# Shaping a minibinder against 7,8-dihydroneopterin aldolase

The target, bacterial 7,8-dihydroneopterin aldolase: MDTIYLTDLRLEATLGVPAWERALPQPVRLDLELEVELAAAGASDDVADTVDYAAVTERLRAVAADGEYRLLEALAERLAATVLGEFPVAAARLRLDKSGAVPGCGPTGVAIRREAG

The starting minibinder, 63 residues long: MTELERFAMFRIRHGATQGRPLTEARLERPFRKYFPQYDDEDWRDFLRMYRRMLRRNAYLFNR

Structure prediction before any mutation:
Amino acid sequence: MDTIYLTDLRLEATLGVPAWERALPQPVRLDLELEVELAAAGASDDVADTVDYAAVTERLRAVAADGEYRLLEALAERLAATVLGEFPVAAARLRLDKSGAVPGCGPTGVAIRREAG
Amino acid sequence: MTELERFAMFRIRHGATQGRPLTEARLERPFRKYFPQYDDEDWRDFLRMYRRMLRRNAYLFNR
């Protein structure tokens, strides 16, 4: 299966279990892979035949910014559901990370893969 | 790591996005709001811890 990939997509999210953590948006980094057939778009050179990844980034930024999430896992599920429900992709692989959650530790995060139902 | 330590680190990172540490007033206001169970002595203890953590994480402000 062919893949469209987006790396280092910077999101802002209202995220965390305690209320003081949700008081300010936090930067979250997303690496995204979308499984989708690309042969038709490659032949036609027409954006209508592929996934508009600019629209994907715009939509995912909006979803992250507009909601409140306690867990990074819940944000990941919501982003996956958004991509699979609103864009013509067979599967999505997401890696979200959140830097500085644990002092002395680099970024911590979650990675999921979800298929269109 | 305690909740106050997590809160301190969260506020240190907030200052880093602003290019400088938060002023004491900008730190105290949310402390009082979200931790009203703590008195003035607790605030001073927290502030000492925060400043120690800030020194350990000073590299966040040199990007």

The site comprised a helical stretch of the target (Ala19 to Glu21), the loop and strand after it (Ala23 to Pro27), and a second loop (Ser99 to Gly106). The binder faced it mainly with its first helix, joined by Tyr34 in the second helix and Phe35 just beyond. Every structure and outcome described here was computed rather than measured. Each round was built on the best design so far, called the reference.

## The face of the first helix

Round 1 made three swaps in the binder, Glu3Trp/Arg11Phe/His14Ile. Glu3 had hydrogen-bonded to the target's Trp20 and packed against it, while His14 rested on target Leu24 and Arg11 grazed it. The variant ranked lower. It had no reliable docked position, so the loss could not be traced to any one swap.

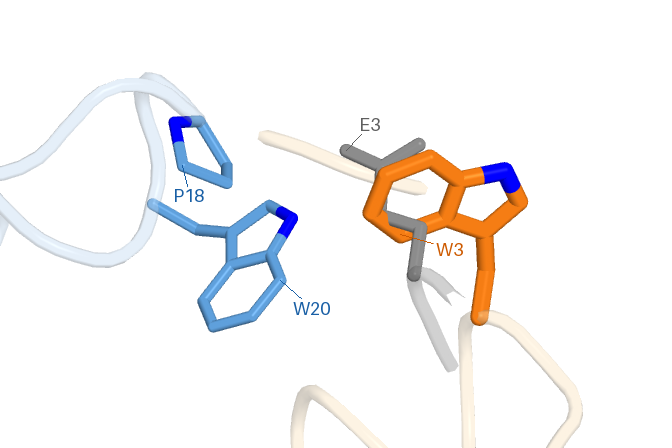
Glu3Trp near Pro18 and Trp20, with the old side chain in gray, the new one in orange and target residues in blue. Here and below, any dashes link polar atoms that lie close in one sampled model; the text counts only contacts that most of the models share.

Round 2 tried Phe10Asp, replacing a ring that lay against the target's Trp20, Glu21, Leu24 and Gln26. The predicted effect was negative. The complex became uncertain, probably because a short carboxylate could not cover this partly nonpolar patch and brought a like charge near Glu21.

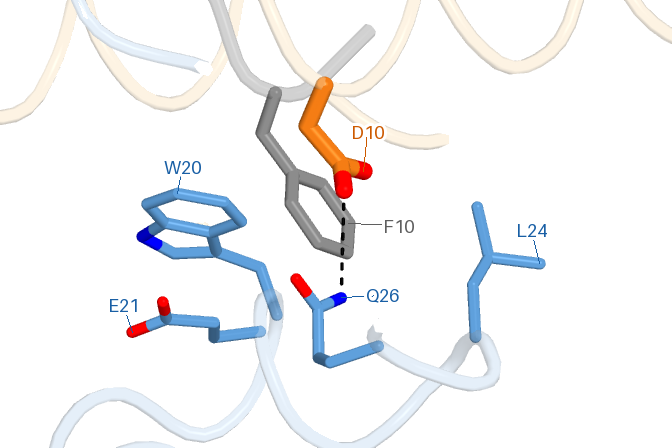
Phe10Asp with target Trp20, Glu21, Leu24 and Gln26.

In round 3, Met9Val altered a residue with no consistent contact to the target. The ranking was essentially unchanged. Valine reached target Pro103, but that contact apparently added little, and Met9 stayed.

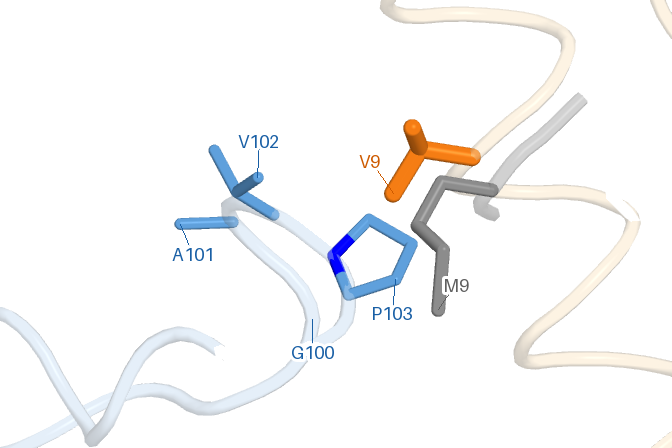
Met9Val beside the target loop from Gly100 to Pro103.

Round 4 introduced Arg6Tyr, where the arginine had packed on target Trp20. This swap was predicted to improve binding, and the variant became the reference. Tyr6 kept the Trp20 contact, packed on Glu21, and hydrogen-bonded to the target's Glu21 and Lys98. A rigid ring tipped with a hydroxyl likely suited a spot where an indole lay close to charged side chains.

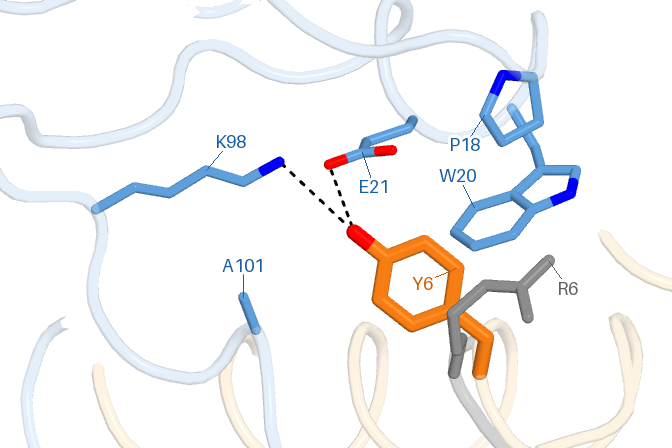
Arg6Tyr with target Pro18, Trp20, Glu21, Lys98 and Ala101.

## Around the target's Trp20

Round 5 combined Phe7Ala/Arg11Met/Tyr34Phe. Phe7 had leaned on target Trp20 and Tyr34 on Ala19 and Trp20, while Arg11 only brushed Leu24. The design ranked far lower. No dependable binding arrangement emerged. Stripping the ring from position 7 was a plausible cause, though the other swaps could have contributed.

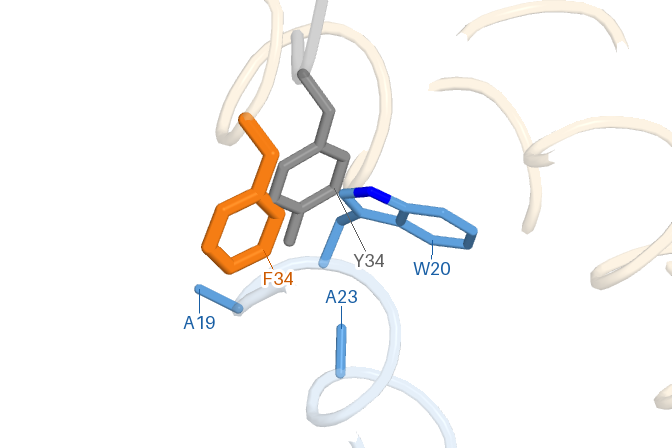
Tyr34Phe with target Ala19, Trp20 and Ala23.

Tyr6Asp/Arg13Thr/Phe35Ile followed in round 6. Tyr6 had engaged the target's Trp20, Glu21 and Lys98, Arg13 had lain against Gly100, and Phe35 against Trp20. The set was computed to be strongly unfavorable. The binder could not be placed with confidence. Two rings had left Trp20 and an acid had been introduced near Glu21, either of which might have hurt.

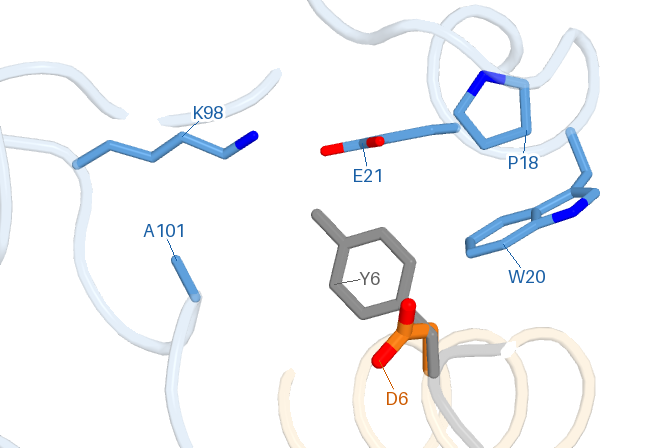
Tyr6Asp, laid onto the reference pose, with target Trp20, Glu21 and Lys98.

Round 7 tested Tyr6Met/His14Trp/Tyr34Phe. It replaced the hydrogen-bonding tyrosine at position 6, the histidine on target Leu24, and the tyrosine on Ala19 and Trp20. The result ranked lower. Trp14 touched Leu24 and Pro25, Phe34 added Ala23, and Arg11 settled on Leu24, but Met6 retained only Trp20. The lost bonds to Glu21 and Lys98 may have outweighed the extra packing.

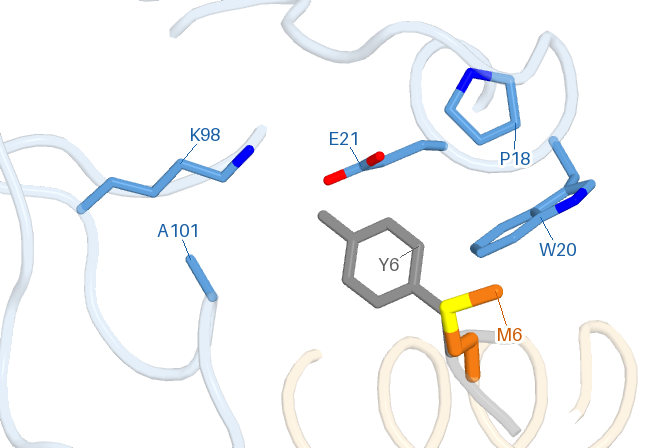
Tyr6Met with target Trp20, Glu21 and Lys98.

Round 8 brought Glu3Lys/Phe10Met/Arg13Met. Glu3 had bonded to target Trp20, Phe10 had spanned Trp20, Glu21, Leu24 and Gln26, and Arg13 had touched Gly100. The changes were predicted to impair binding severely. With no trustworthy model of the complex, the reversed charge, the missing ring and the missing arginine all remained possible causes.

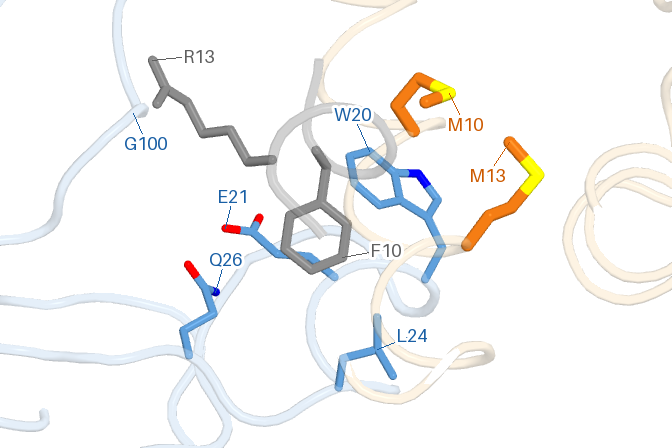
Phe10Met and Arg13Met, laid onto the reference pose, with target Trp20, Glu21, Leu24, Gln26 and Gly100.

## Along the target's Trp20 to Pro27

Round 9 made the single swap Arg11Trp, at a residue that had only skimmed target Leu24. It was computed to be unfavorable. The indole did pack on Leu24, but the binder's Tyr6 lost both its hydrogen bond and its packing with Glu21. In this setting, the local gain seemed to come at a greater cost elsewhere.

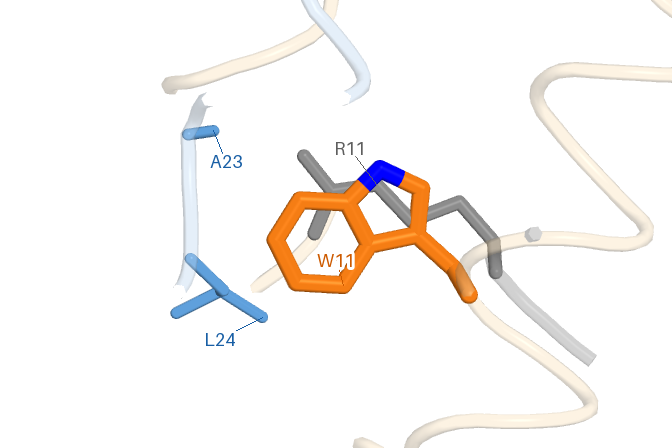
Arg11Trp with target Ala23 and Leu24.

In round 10, Phe7Gln replaced a ring that had rested on target Trp20. The predicted effect was strongly negative. This one swap left the binder without a well-defined position, suggesting that a flexible polar amide was a poor substitute for a nonpolar ring against the indole.

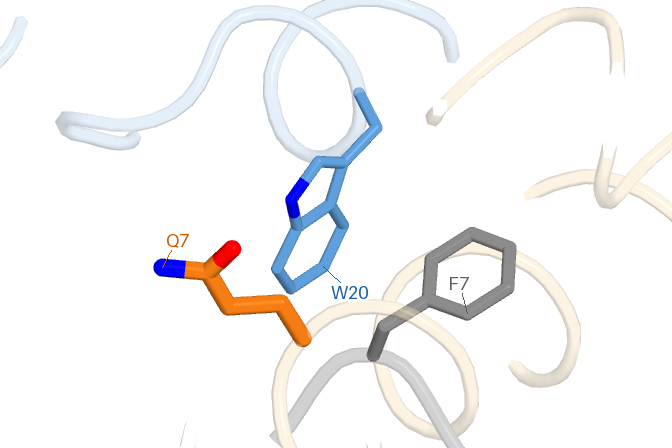
Phe7Gln, laid onto the reference pose, with target Trp20.

Round 11 took His14Trp alone, enlarging the side chain on target Leu24. The variant ranked about level with the reference and was not kept. Trp14 held Leu24 and hydrogen-bonded to the backbone of Pro25. The binder's Arg11 also packed on Leu24 and bonded to the Trp20 backbone, and its Thr17 reached Pro27. The contacts did not explain why these additions brought no gain.

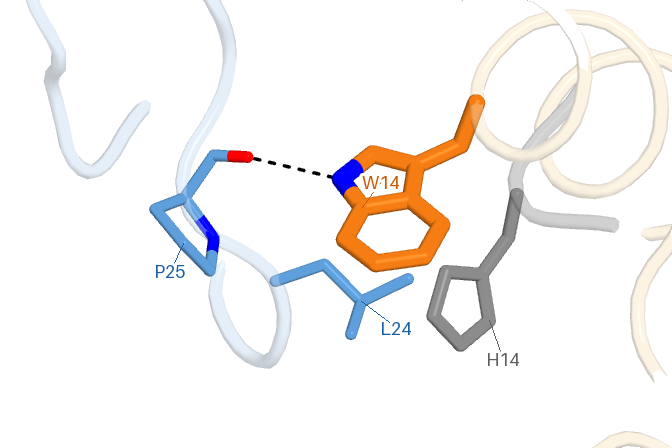
His14Trp with target Leu24 and Pro25.

Round 12 applied Met1Trp/Phe10Tyr/Tyr34Arg. Met1 had touched target Pro103, Phe10 the patch from Trp20 to Gln26, and Tyr34 both Ala19 and Trp20. The combination ranked much lower. Its placement was unresolved. Added polarity at positions 10 and 34 may have suited their nonpolar neighbors poorly, but no swap was isolated.

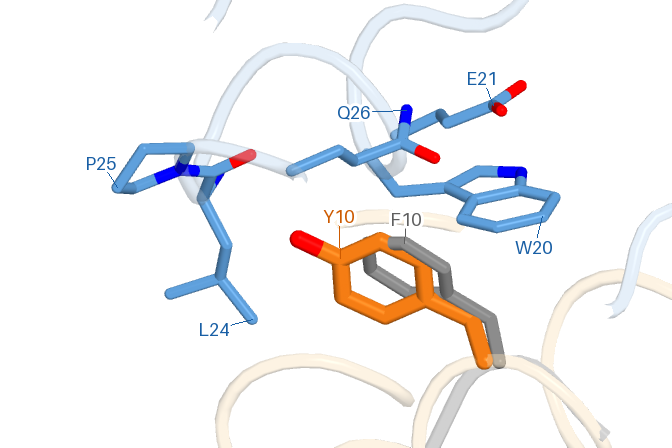
Phe10Tyr, laid onto the reference pose, with target Trp20, Glu21, Leu24, Pro25 and Gln26.

Round 13 joined Arg11Trp/His14Trp/Pro30Leu. Arg11 had grazed target Leu24, His14 had packed on it, and Pro30, in the second helix, had made no lasting target contact. Together they were predicted to improve binding greatly, and all three entered the reference.

Trp11 now packed on the target's Trp20, Ala23 and Leu24. Trp14 lay on Leu24 and bonded to the Pro25 backbone, while Leu30 just reached Ala23. Elsewhere, the binder's Arg13 gained hydrogen bonds to the backbones of Val102 and Cys105, and Thr17 met Pro27. Glu3 lost its bond and packing with Trp20, and Tyr6 stopped packing on Glu21.

Neither tryptophan had helped alone, so the gain probably depended on context. The two indoles may have cooperated around Leu24, or replacing the proline may have let the helices settle differently. Pro30Leu was never tried separately, leaving its share unknown.

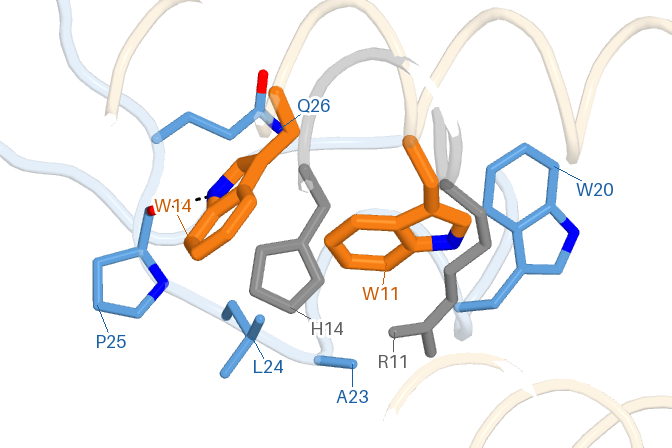
Arg11Trp and His14Trp with target Trp20, Ala23, Leu24, Pro25 and Gln26.

## The middle and start of the first helix

Round 14 examined Phe10Trp. In the new reference, Phe10 touched the target's Trp20, Glu21 and Gln26. The swap ranked lower. Trp10 lost Gln26, and although the binder's Arg26 reached Leu24, Met1 left Pro103 and both Tyr6 and Met9 left Ala101. The larger ring may have nudged the helix away from the target's second loop.

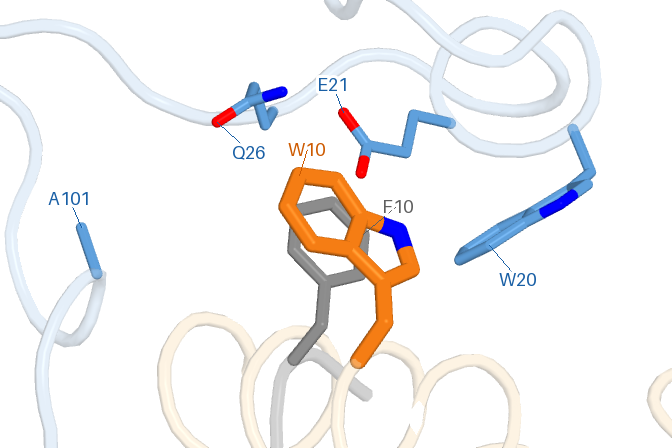
Phe10Trp with target Trp20, Glu21, Gln26 and Ala101.

Round 15 grouped Met1Phe/Glu3Asp/Phe10Met. Met1 had rested on target Pro103, Glu3 by then hardly met Trp20, and Phe10 sat on Trp20, Glu21 and Gln26. The predicted effect was sharply negative. No reliable complex was obtained. Phe10Met was a suspect, as in round 8, but both times it had come with other swaps.

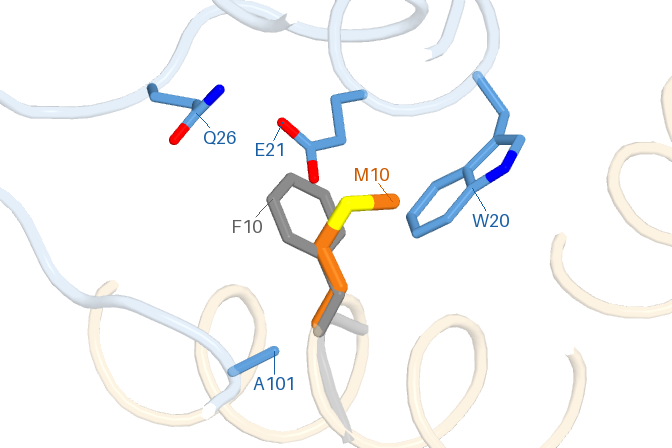
Phe10Met, laid onto the reference pose, with target Trp20, Glu21, Gln26 and Ala101.

Round 16 tried Phe7Val on the ring lying against target Trp20. It was predicted to impair binding. Valine still touched Trp20 and the binder's Leu30 gained Leu24, but the contacts of Met1 with Pro103, and of Tyr6 and Met9 with Ala101, disappeared. Nonpolar character alone was apparently insufficient, and the ring's size may have helped seat the helix.

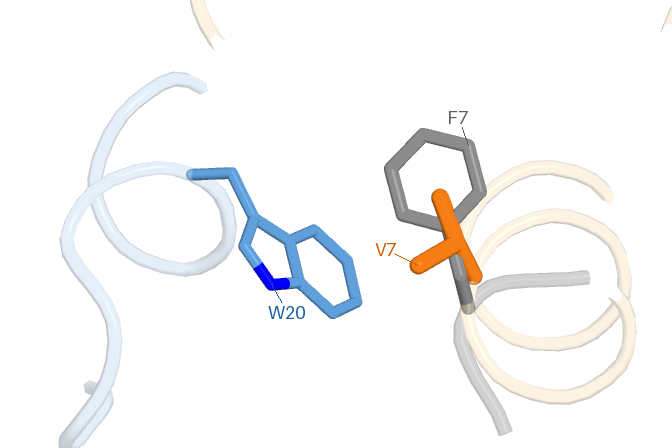
Phe7Val with target Trp20.

## What the target wants

The best design came from round 13 and carried Arg6Tyr/Arg11Trp/His14Trp/Pro30Leu. It ranked far higher than the start, with a confidently predicted interface.

Its sequence: MTELEYFAMFWIRWGATQGRPLTEARLERLFRKYFPQYDDEDWRDFLRMYRRMLRRNAYLFNR

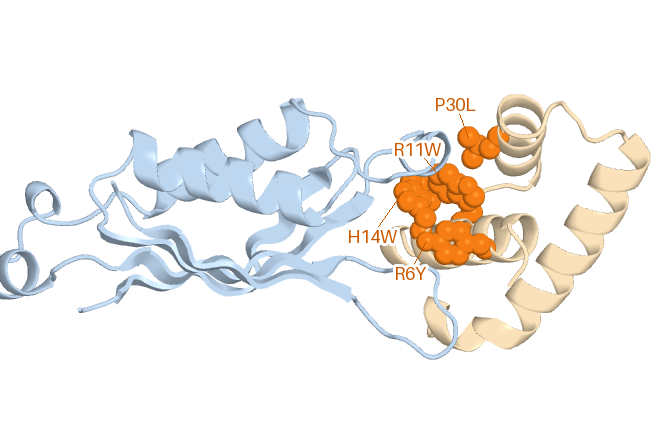
The final complex, with the target in pale blue, the binder in pale orange and the side chains that differ from the start as orange spheres.

The predictions favored an aromatic surround for the target's Trp20, supplied by the binder's Tyr6, Phe7, Phe10, Trp11, Tyr34 and Phe35. Position 6 did best with a ring that could also hydrogen-bond to Glu21. Positions 7 and 10 preferred phenylalanine to every replacement tried. Tryptophans at 11 and 14 covered target Leu24, with Trp14 bonding to the Pro25 backbone, but they were favored only as a set with Leu30.

On the target's second loop, the binder's Arg13 bonded to the backbones of Gly100, Val102 and Cys105, while Met1 and Met9 supplied nonpolar packing. Arg13, Tyr34 and Phe35 were never changed alone, so their individual requirements remained less certain.

The predictions argued against a smaller or polar side chain at position 7, an acid or a bulkier ring at 10, and added contacts that cost the binder its hold on Glu21 or the second loop.